Designing an antibody against a mycobacterial ESAT-6-like protein

The target, an ESAT-6-like protein from Mycobacterium: MAYELAMKLEAMATAAHVLTNQADELKDELDSIARQWRELSSTWTGVAASAYQPPWQEWYSGAATAAAILEEHSQLLMRSVDLMLDHENTAAKAFEALYRKGPAV

The starting antibody Fv: VH: QVQLQQPGAELVKPGASVKLSCKASGYTLTIVIMNWVKQRPGQGLEWIGNIFTFNGLTHYNEKFKNKATLTVDTSSSTAYMQLSSLTSDDSAVYYCANRIGGDDYWGQGTLVTVSA VL: DIVMTQAAPSVPVTPGESVSISCRSSKSLLIGEGVYGLYWFLQRPGQSPQLLIYRASNRASGVPDRFSGSGSGTAFTLRISRVEAEDVGVYYCLQSYQTPYTFGAGTKLELK

Backbone model:
């Protein structure tokens, strides 16, 4: 029972960790791409450079949203872990309180 | 009775590292989440991170991920936090804490003083 | 990061009075089905923090029933009826909805 609970909690916590890592990696890649874009566009002048900025910003915003969604799901799993742990420990405490009063109670 | 025991004080030099202990008694550290909290003198509380005792998986506040390293030794029922590259900003009381069944347990705190 | 705001840095009280301490979060702390990731702690001078209220409205074991928690969404209140001298200290709210977990700056309860 305790071992089975620990395995479930480990699986959920590991999944949350993986999602956070994936979100962070995506954010790091986006930052790298954004820096390269800034360097490239700083040497452009005229209408072509101005026309490229809106499609770039739209793409970047969408990618950043995807990273945020991954992080939100990670936090959901962590909250679920916390709720599962709290529920199981509350039940164990209730059983111990009955045991301390003795079987005849 | 659940207790978390921490040493009272540590005096360390800038640039050094310190490893703070948090020993649990009255229960087994098999299925808990141990949290660590910083409190600078006269100031509020700041969450550093936590560790799942059953597998050692950690989560850090980004502010501390290059400062603190959390570990646990379940055979001795002891959680550890190592603080590296100490500066005067690291002078604070450090608490370990966990919650069991709607109750919480806090250590007495370790006062870390970083002084030349 | 979720910002936790306790607007009053201190509240002076006379023993026997009732007092309310407010905490507001920058994001909803609703986990689900009326459960909020919001906690209240008391830190008496020279002591470790002590849990008073968990999940916004549940008293921790051994906490007197003159302490109660309420609120929802982003606004939470700790109420202390008939304040006693032993209630002095700093009250902190904490969110555990989203990492990094964050505390409010604290509200100090002082005797007049």
């Amino acid at each position: 029972m305790a071992y089975e609970l620990a395995m479930k909690l480990e699986a959920m916590a590991t999944a949350a960790h993986v999602l956070t890592n994936q979100a962070d990696e995506l954010k790091d890649e986006l930052d790298s791409i954004a820096r390269q874009w800034r360097e490239l566009s700083s040497t452009w002048t005229g209408v072509a450079a101005s026309a490229y900025q809106p499609p770039w910003q739209e793409w970047y915003s969408g990618a950043a949203t995807a990273a945020a969604i991954l992080e939100e799901h990670s936090q959901l799993l962590m909250r679920s872990v916390d709720l599962m742990l709290d529920h199981e420990n509350t039940a164990a405490k209730a059983f111990e309180a009955l045991y301390r009063k003795g079987p005849a109670v | 009775q659940v207790q978390l025991q921490q040493p009272g004080a540590e005096l360390v030099k800038p640039g050094a590292s310190v490893k703070l202990s948090c020993k649990a008694s009255g229960y087994t550290l098999t299925i808990v989440i141990m949290n660590w909290v910083k409190q600078r003198p006269g100031q509020g509380l700041e969450w550093i991170g936590n560790i799942f005792t059953f597998n050692g998986l950690t989560h850090y506040n980004e502010k501390f991920k290059n400062k603190a390293t959390l570990t646990v030794d379940t055979s001795s029922s002891t959680a550890y936090m190592q603080l590296s590259s100490l500066t005067s900003d690291d002078s604070a009381v450090y608490y370990c804490a966990n919650r069991i069944g709607g109750d919480d347990y806090w250590g007495q705190g370790t006062l870390v003083t970083v002084s030349a | 990061d979720i910002v936790m705001t306790q607007a009053a840095p201190s509240v002076p009280v006379t023993p026997g009075e009732s007092v309310s301490i407010s905490c507001r979060s920058s994001k909803s702390l609703l986990i689900g089905e009326g459960v909020y990731g919001l906690y209240w702690f008391l830190q008496r001078p020279g002591q470790s923090p002590q849990l008073l209220i968990y999940r916004a409205s549940n008293r921790a074991s051994g906490v007197p029933d003159r302490f109660s928690g309420s609120g929802s969404g982003t606004a939470f209140t700790l109420r202390i009826s008939r304040v006693e001298a032993e209630d002095v200290g700093v009250y902190y709210c904490l969110q555990s909805y989203q990492t990094p977990y964050t505390f409010g700056a604290g509200t100090k309860l002082e005797l007049k």

The site is helical and spans two stretches of the target, Ala6 to Asn21 and Glu71 to Lys93. Heavy CDR-H2 lies against the first, heavy CDR-H3 meets the charged Asp82, Asp86 and Lys93, and light CDR-L3 reaches Gln75 and Arg79. Antibody residues are marked heavy or light and numbered sequentially along each chain; unmarked residues are the target's. Every structure and binding outcome here is computed, and none has been measured. Each variant is compared with the working design, the best so far.

Variant 1. Heavy L57M/R99Q with light Y97R is predicted to bind much more weakly, and no reliable pose emerges. Originally, heavy Leu57 rests against Ala13, Thr14 and His17, heavy Arg99 forms salt bridges with Asp82 and Asp86, and light Tyr97 lies against Arg79. Removing one positive charge from the aspartates and placing another near Arg79 could both hurt. The starting design stays.

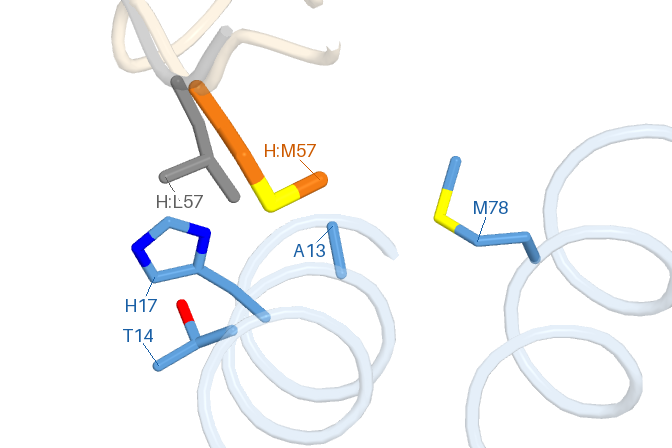
Heavy L57M laid onto the earlier pose near Ala13, Thr14 and His17, with the old side chain gray, the new one orange and target residues blue. These views use one predicted model apiece and draw its polar contacts as dashes; the text counts only contacts that most of the models share.

Variant 2. Heavy N55D/L57F with light Q98R is predicted to bind more tightly. The pose shifts, and heavy position 55 trades contact with Glu10 for a hydrogen bond to His17. Heavy Phe57 covers His17 and Thr20, and heavy Phe52 also reaches His17. Light Arg98 keeps the Gln75 contact and adds a salt bridge to Glu72. Any of these could contribute, and all three edits enter the working design.

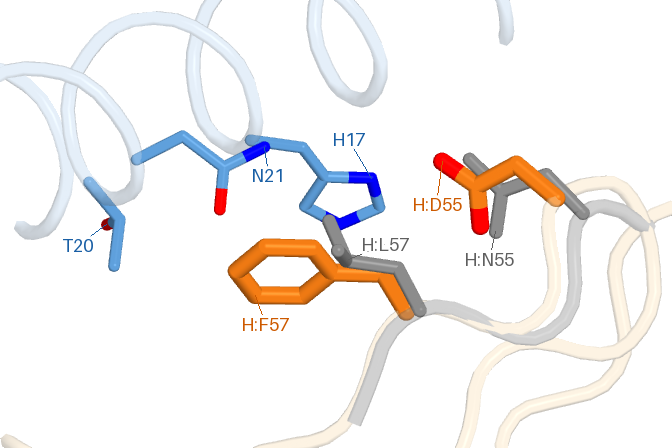
Heavy L57F/N55D near His17, Thr20 and Asn21, with the old binder laid onto the new pose.

Variant 3. Tighter binding is predicted for heavy F52W/I100T with light G32V/V35A. Heavy Trp52 keeps Ala13, His17 and Met78, and its larger ring extends to Val81. Heavy Thr100 hydrogen-bonds to Asn89, where isoleucine had no steady contact in the working design. Light Val32 and Ala35 only graze Leu83, while heavy Gly101 gains a backbone hydrogen bond to Asp86. All four edits are carried forward, their separate contributions unknown.

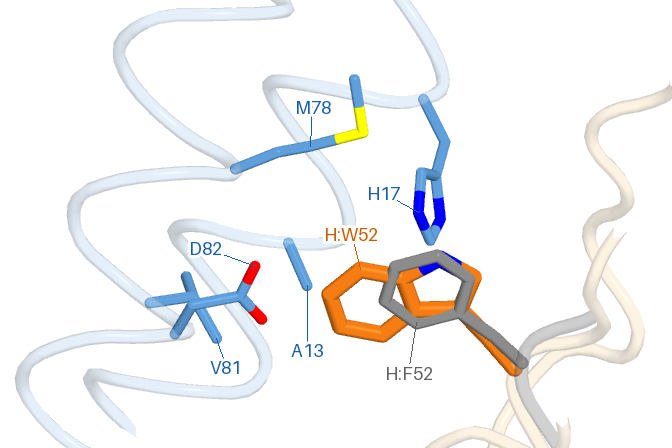
Heavy F52W beside Ala13, His17, Met78 and Val81.

Variant 4. Heavy F54R/F57L/G101H with light T99E is expected to bind far more weakly and cannot be placed with confidence. It removes two rings from around His17, adds bulk where heavy Gly101 approaches Asp86, and replaces light Thr99, which hydrogen-bonds to Gln75. Lost packing or crowding might be responsible. The working design stands.

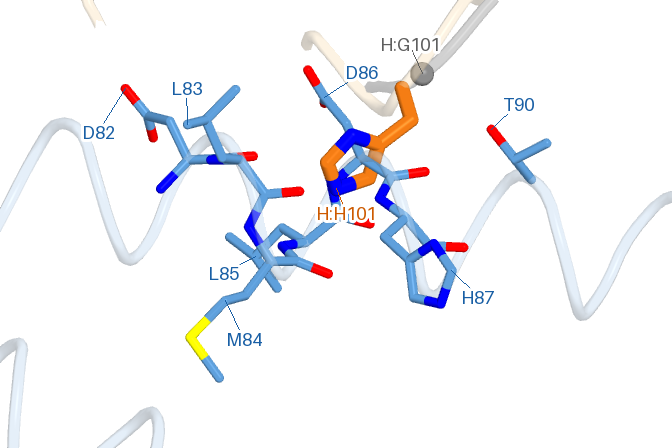
Heavy G101H laid onto the earlier pose near Asp82, Leu85 and Asp86.

Variant 5. For heavy T28G/W52F/F57L/T100V, the prediction is much weaker binding, without a dependable pose. Heavy Thr28 had no steady contact, but the other edits shrink two side chains beside His17 and remove the hydroxyl near Asn89. Heavy Phe52 and Leu57 both appear in the starting design, so their effect probably depends on their neighbours. None is kept.

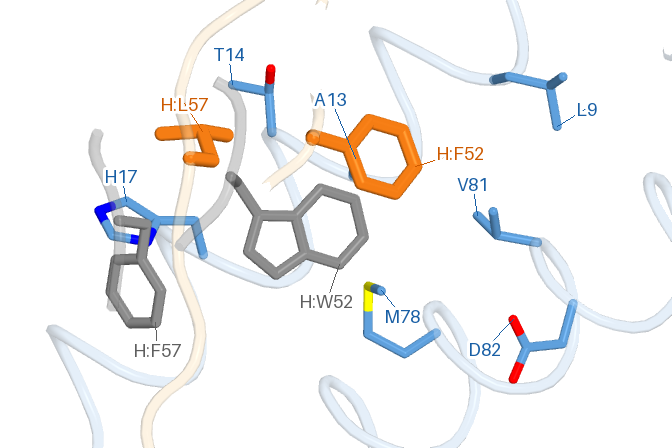
Heavy W52F/F57L near Ala13, His17, Met78 and Val81.

Variant 6. Heavy F54L/G101A with light I31L is predicted to bind more weakly. Heavy Leu54 retains Glu10 but loses the ring's contacts with Ala13 and His17. Heavy Ala101 preserves the backbone bond to Asp86, and light Leu31 still meets Arg79 and Leu83. The missing ring is the likeliest cause, though it is not tested alone. The working design is unchanged.

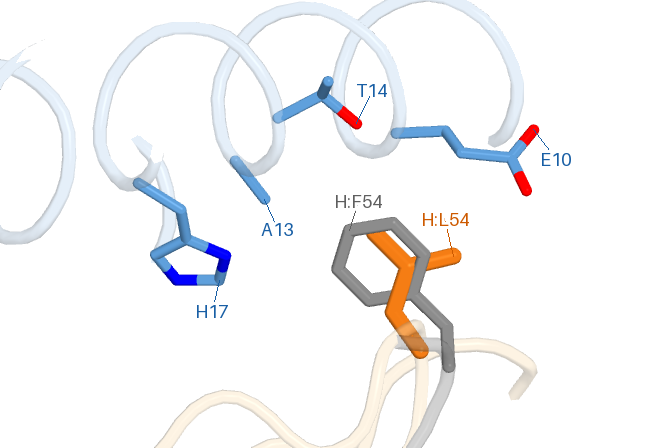
Heavy F54L beside Glu10, Ala13 and His17.

Variant 7. Heavy F57Y is predicted to bind much more weakly. Tyrosine keeps His17 and hydrogen-bonds to Asn21, but leaves Thr20; the pose shifts, and light Ile31 loses Leu83. Accommodating the hydroxyl seems to cost more than the new bond returns, so phenylalanine stays.

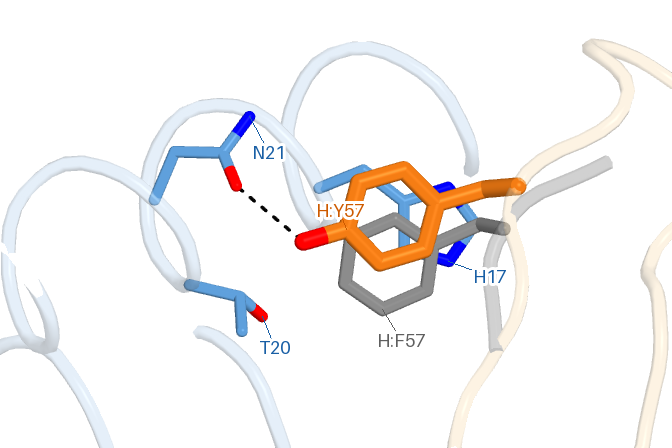
Heavy F57Y beside His17, Thr20 and Asn21.

Variant 8. Weaker binding is predicted for heavy W52F/D55N with light R98Q, all returns to starting residues. In a shifted pose, heavy Phe52 holds only Ala13, heavy Asn55 and Phe54 lose His17, and light Gln98 lacks the Glu72 salt bridge. Heavy Arg99 regains its starting bridge to Asp82, apparently too little to compensate. The edits are dropped.

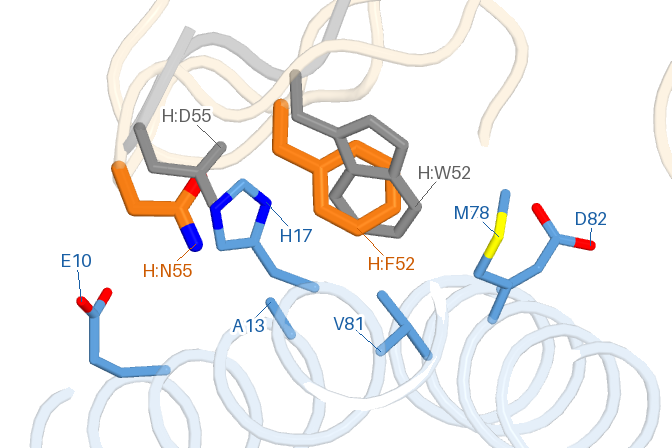
Heavy W52F/D55N near Glu10, Ala13, His17 and Met78.

Variant 9. Light Y97A is predicted to bind far more weakly, leaving no trustworthy pose. Light Tyr97 meets Arg79 through both packing and a backbone hydrogen bond. Alanine could still offer that backbone, which suggests the ring itself matters, against the arginine or in shaping the loop. Tyrosine stays.

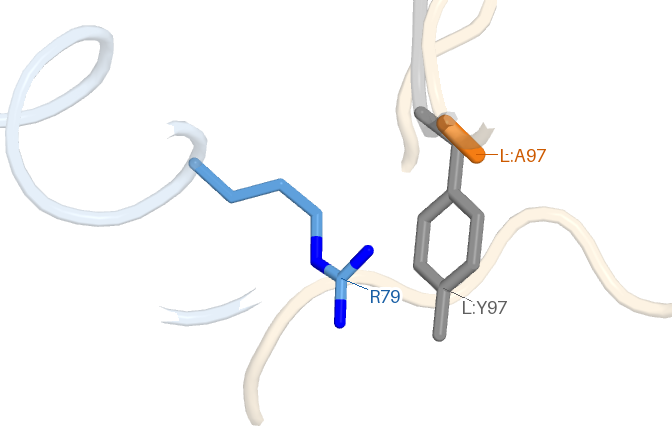
Light Y97A laid onto the earlier pose beside Arg79.

Variant 10. Heavy D55N with light Y97F/R98N is expected to bind more weakly. Light Phe97 keeps tyrosine's contacts with Arg79, and light Asn98 exchanges the Glu72 salt bridge for a hydrogen bond to Arg79. The pose shifts: heavy Asn55, Trp52 and Phe54 lose His17, and heavy Phe57 loses Thr20. These losses seem more telling than the missing hydroxyl. Nothing is carried forward.

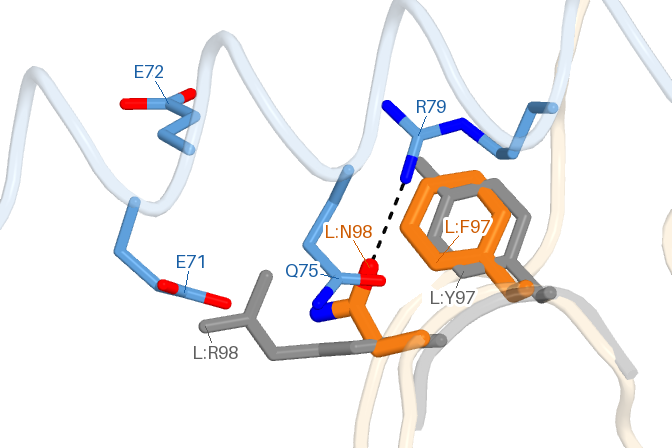
Light R98N/Y97F near Glu72, Gln75 and Arg79.

Variant 11. Light Y101K is predicted to bind more weakly. Lysine forms a salt bridge with Asp82, which tyrosine only brushed. But the pose moves, bringing light Arg98 close to the like-charged Arg79 and separating heavy Phe54 from His17, heavy Gly101 from Asp86 and heavy Asp103 from Lys93. The wider disruption probably outweighs the new pairing, and tyrosine remains.

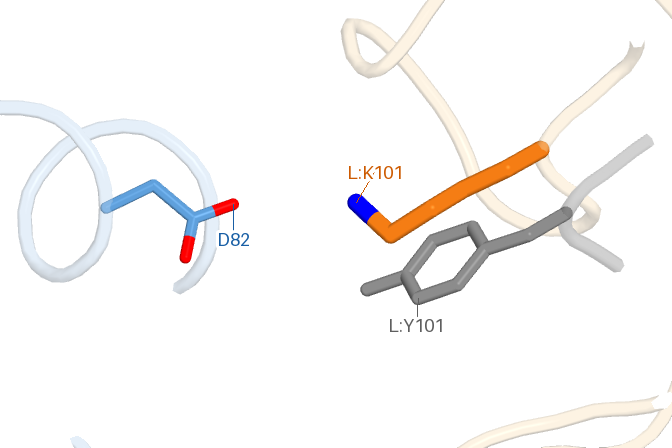
Light Y101K beside Asp82.

Variant 12. With heavy F57R/T100I and light Y97L, predicted binding is much weaker and the pose is uncertain. The edits remove the rings against His17 and Thr20 and against Arg79, along with the hydroxyl near Asn89. Since single edits at heavy 57 and light 97 are each costly, either could be responsible. The working design holds.

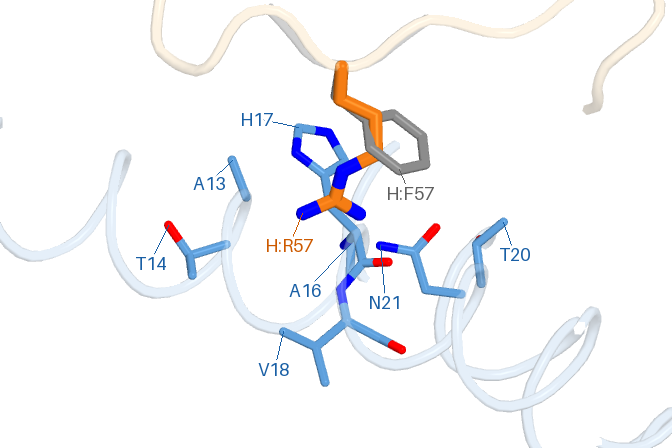
Heavy F57R laid onto the earlier pose near His17, Thr20 and Asn21.

Variant 13. Heavy L29N/W52D with light Y97D is predicted to bind far more weakly, with no credible placement. Heavy Leu29 had no steady target contact. A small, charged aspartate probably suits the nonpolar Ala13, Met78 and Val81 poorly, and the other aspartate, though opposite in charge to Arg79, cannot supply a ring. All are discarded.

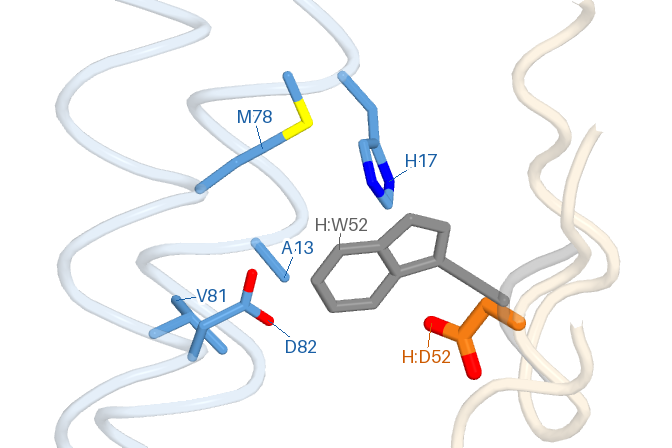
Heavy W52D laid onto the earlier pose near Ala13, His17, Met78 and Val81.

Variant 14. Heavy D55L is predicted to bind much more weakly. Leucine loses the hydrogen bond to His17 and only skims Glu10 and Ala13. As in both D55N variants, the pose shifts and heavy Trp52 and Phe54 leave His17; heavy Phe57 also leaves Thr20. Aspartate appears to hold this loop in position, and it stays.

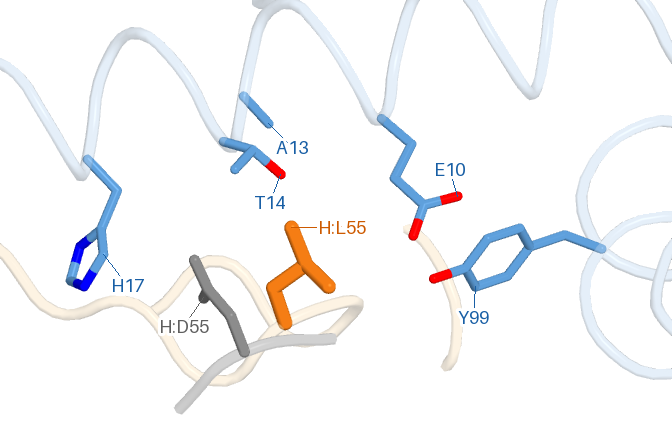
Heavy D55L near Glu10, Ala13 and His17.

Variant 15. Light I31E is predicted to bind more tightly. Glutamate keeps the Arg79 contact and gives up Leu83, which light Glu33 takes over. Heavy Arg99 and light Arg55 both gain salt bridges to Asp82. A negative charge near Arg79 plausibly helps, although no salt bridge forms there, so the benefit may be indirect. The edit is kept.

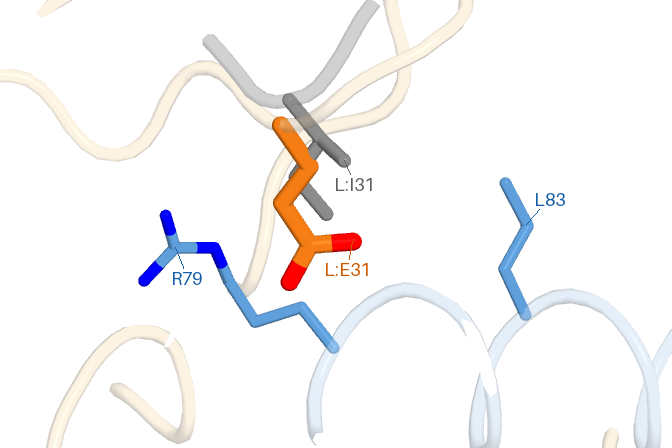
Light I31E beside Arg79 and Leu83.

Variant 15 is the best design overall, carrying heavy F52W/N55D/L57F/I100T and light I31E/G32V/V35A/Q98R. It is predicted to bind much more tightly than the start, with moderate confidence in the modelled interface.

The final sequences: VH: QVQLQQPGAELVKPGASVKLSCKASGYTLTIVIMNWVKQRPGQGLEWIGNIWTFDGFTHYNEKFKNKATLTVDTSSSTAYMQLSSLTSDDSAVYYCANRTGGDDYWGQGTLVTVSA VL: DIVMTQAAPSVPVTPGESVSISCRSSKSLLEVEGAYGLYWFLQRPGQSPQLLIYRASNRASGVPDRFSGSGSGTAFTLRISRVEAEDVGVYYCLQSYRTPYTFGAGTKLELK

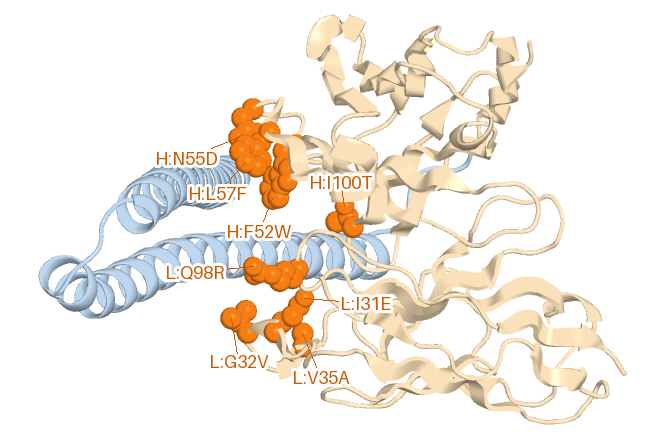
The whole final complex, with the target pale blue, the binder pale orange and side chains that differ from the start as orange spheres.

So what does this target want? Around His17, the predictions favor heavy Asp55 as a hydrogen-bond partner among three aromatic side chains: heavy Trp52, reaching Met78 and Val81, and heavy Phe54 and Phe57. At Arg79 they favor a ring at light 97 and glutamate at light 31. Heavy Arg99 and light Arg55 pair with Asp82 and Asp86, light Arg98 with Glu72, and heavy Asp103 with Lys93, while heavy Thr100 and light Thr99 offer small polar partners for Asn89 and Gln75. Support is most direct for heavy 55 and 57 and light 31 and 97, which are tested singly.

The predictions argue against leucine at heavy 55, tyrosine at heavy 57, losing the ring at light 97 and lysine at light 101. A new hydrogen bond or salt bridge can be a poor trade when it displaces the rest of the interface.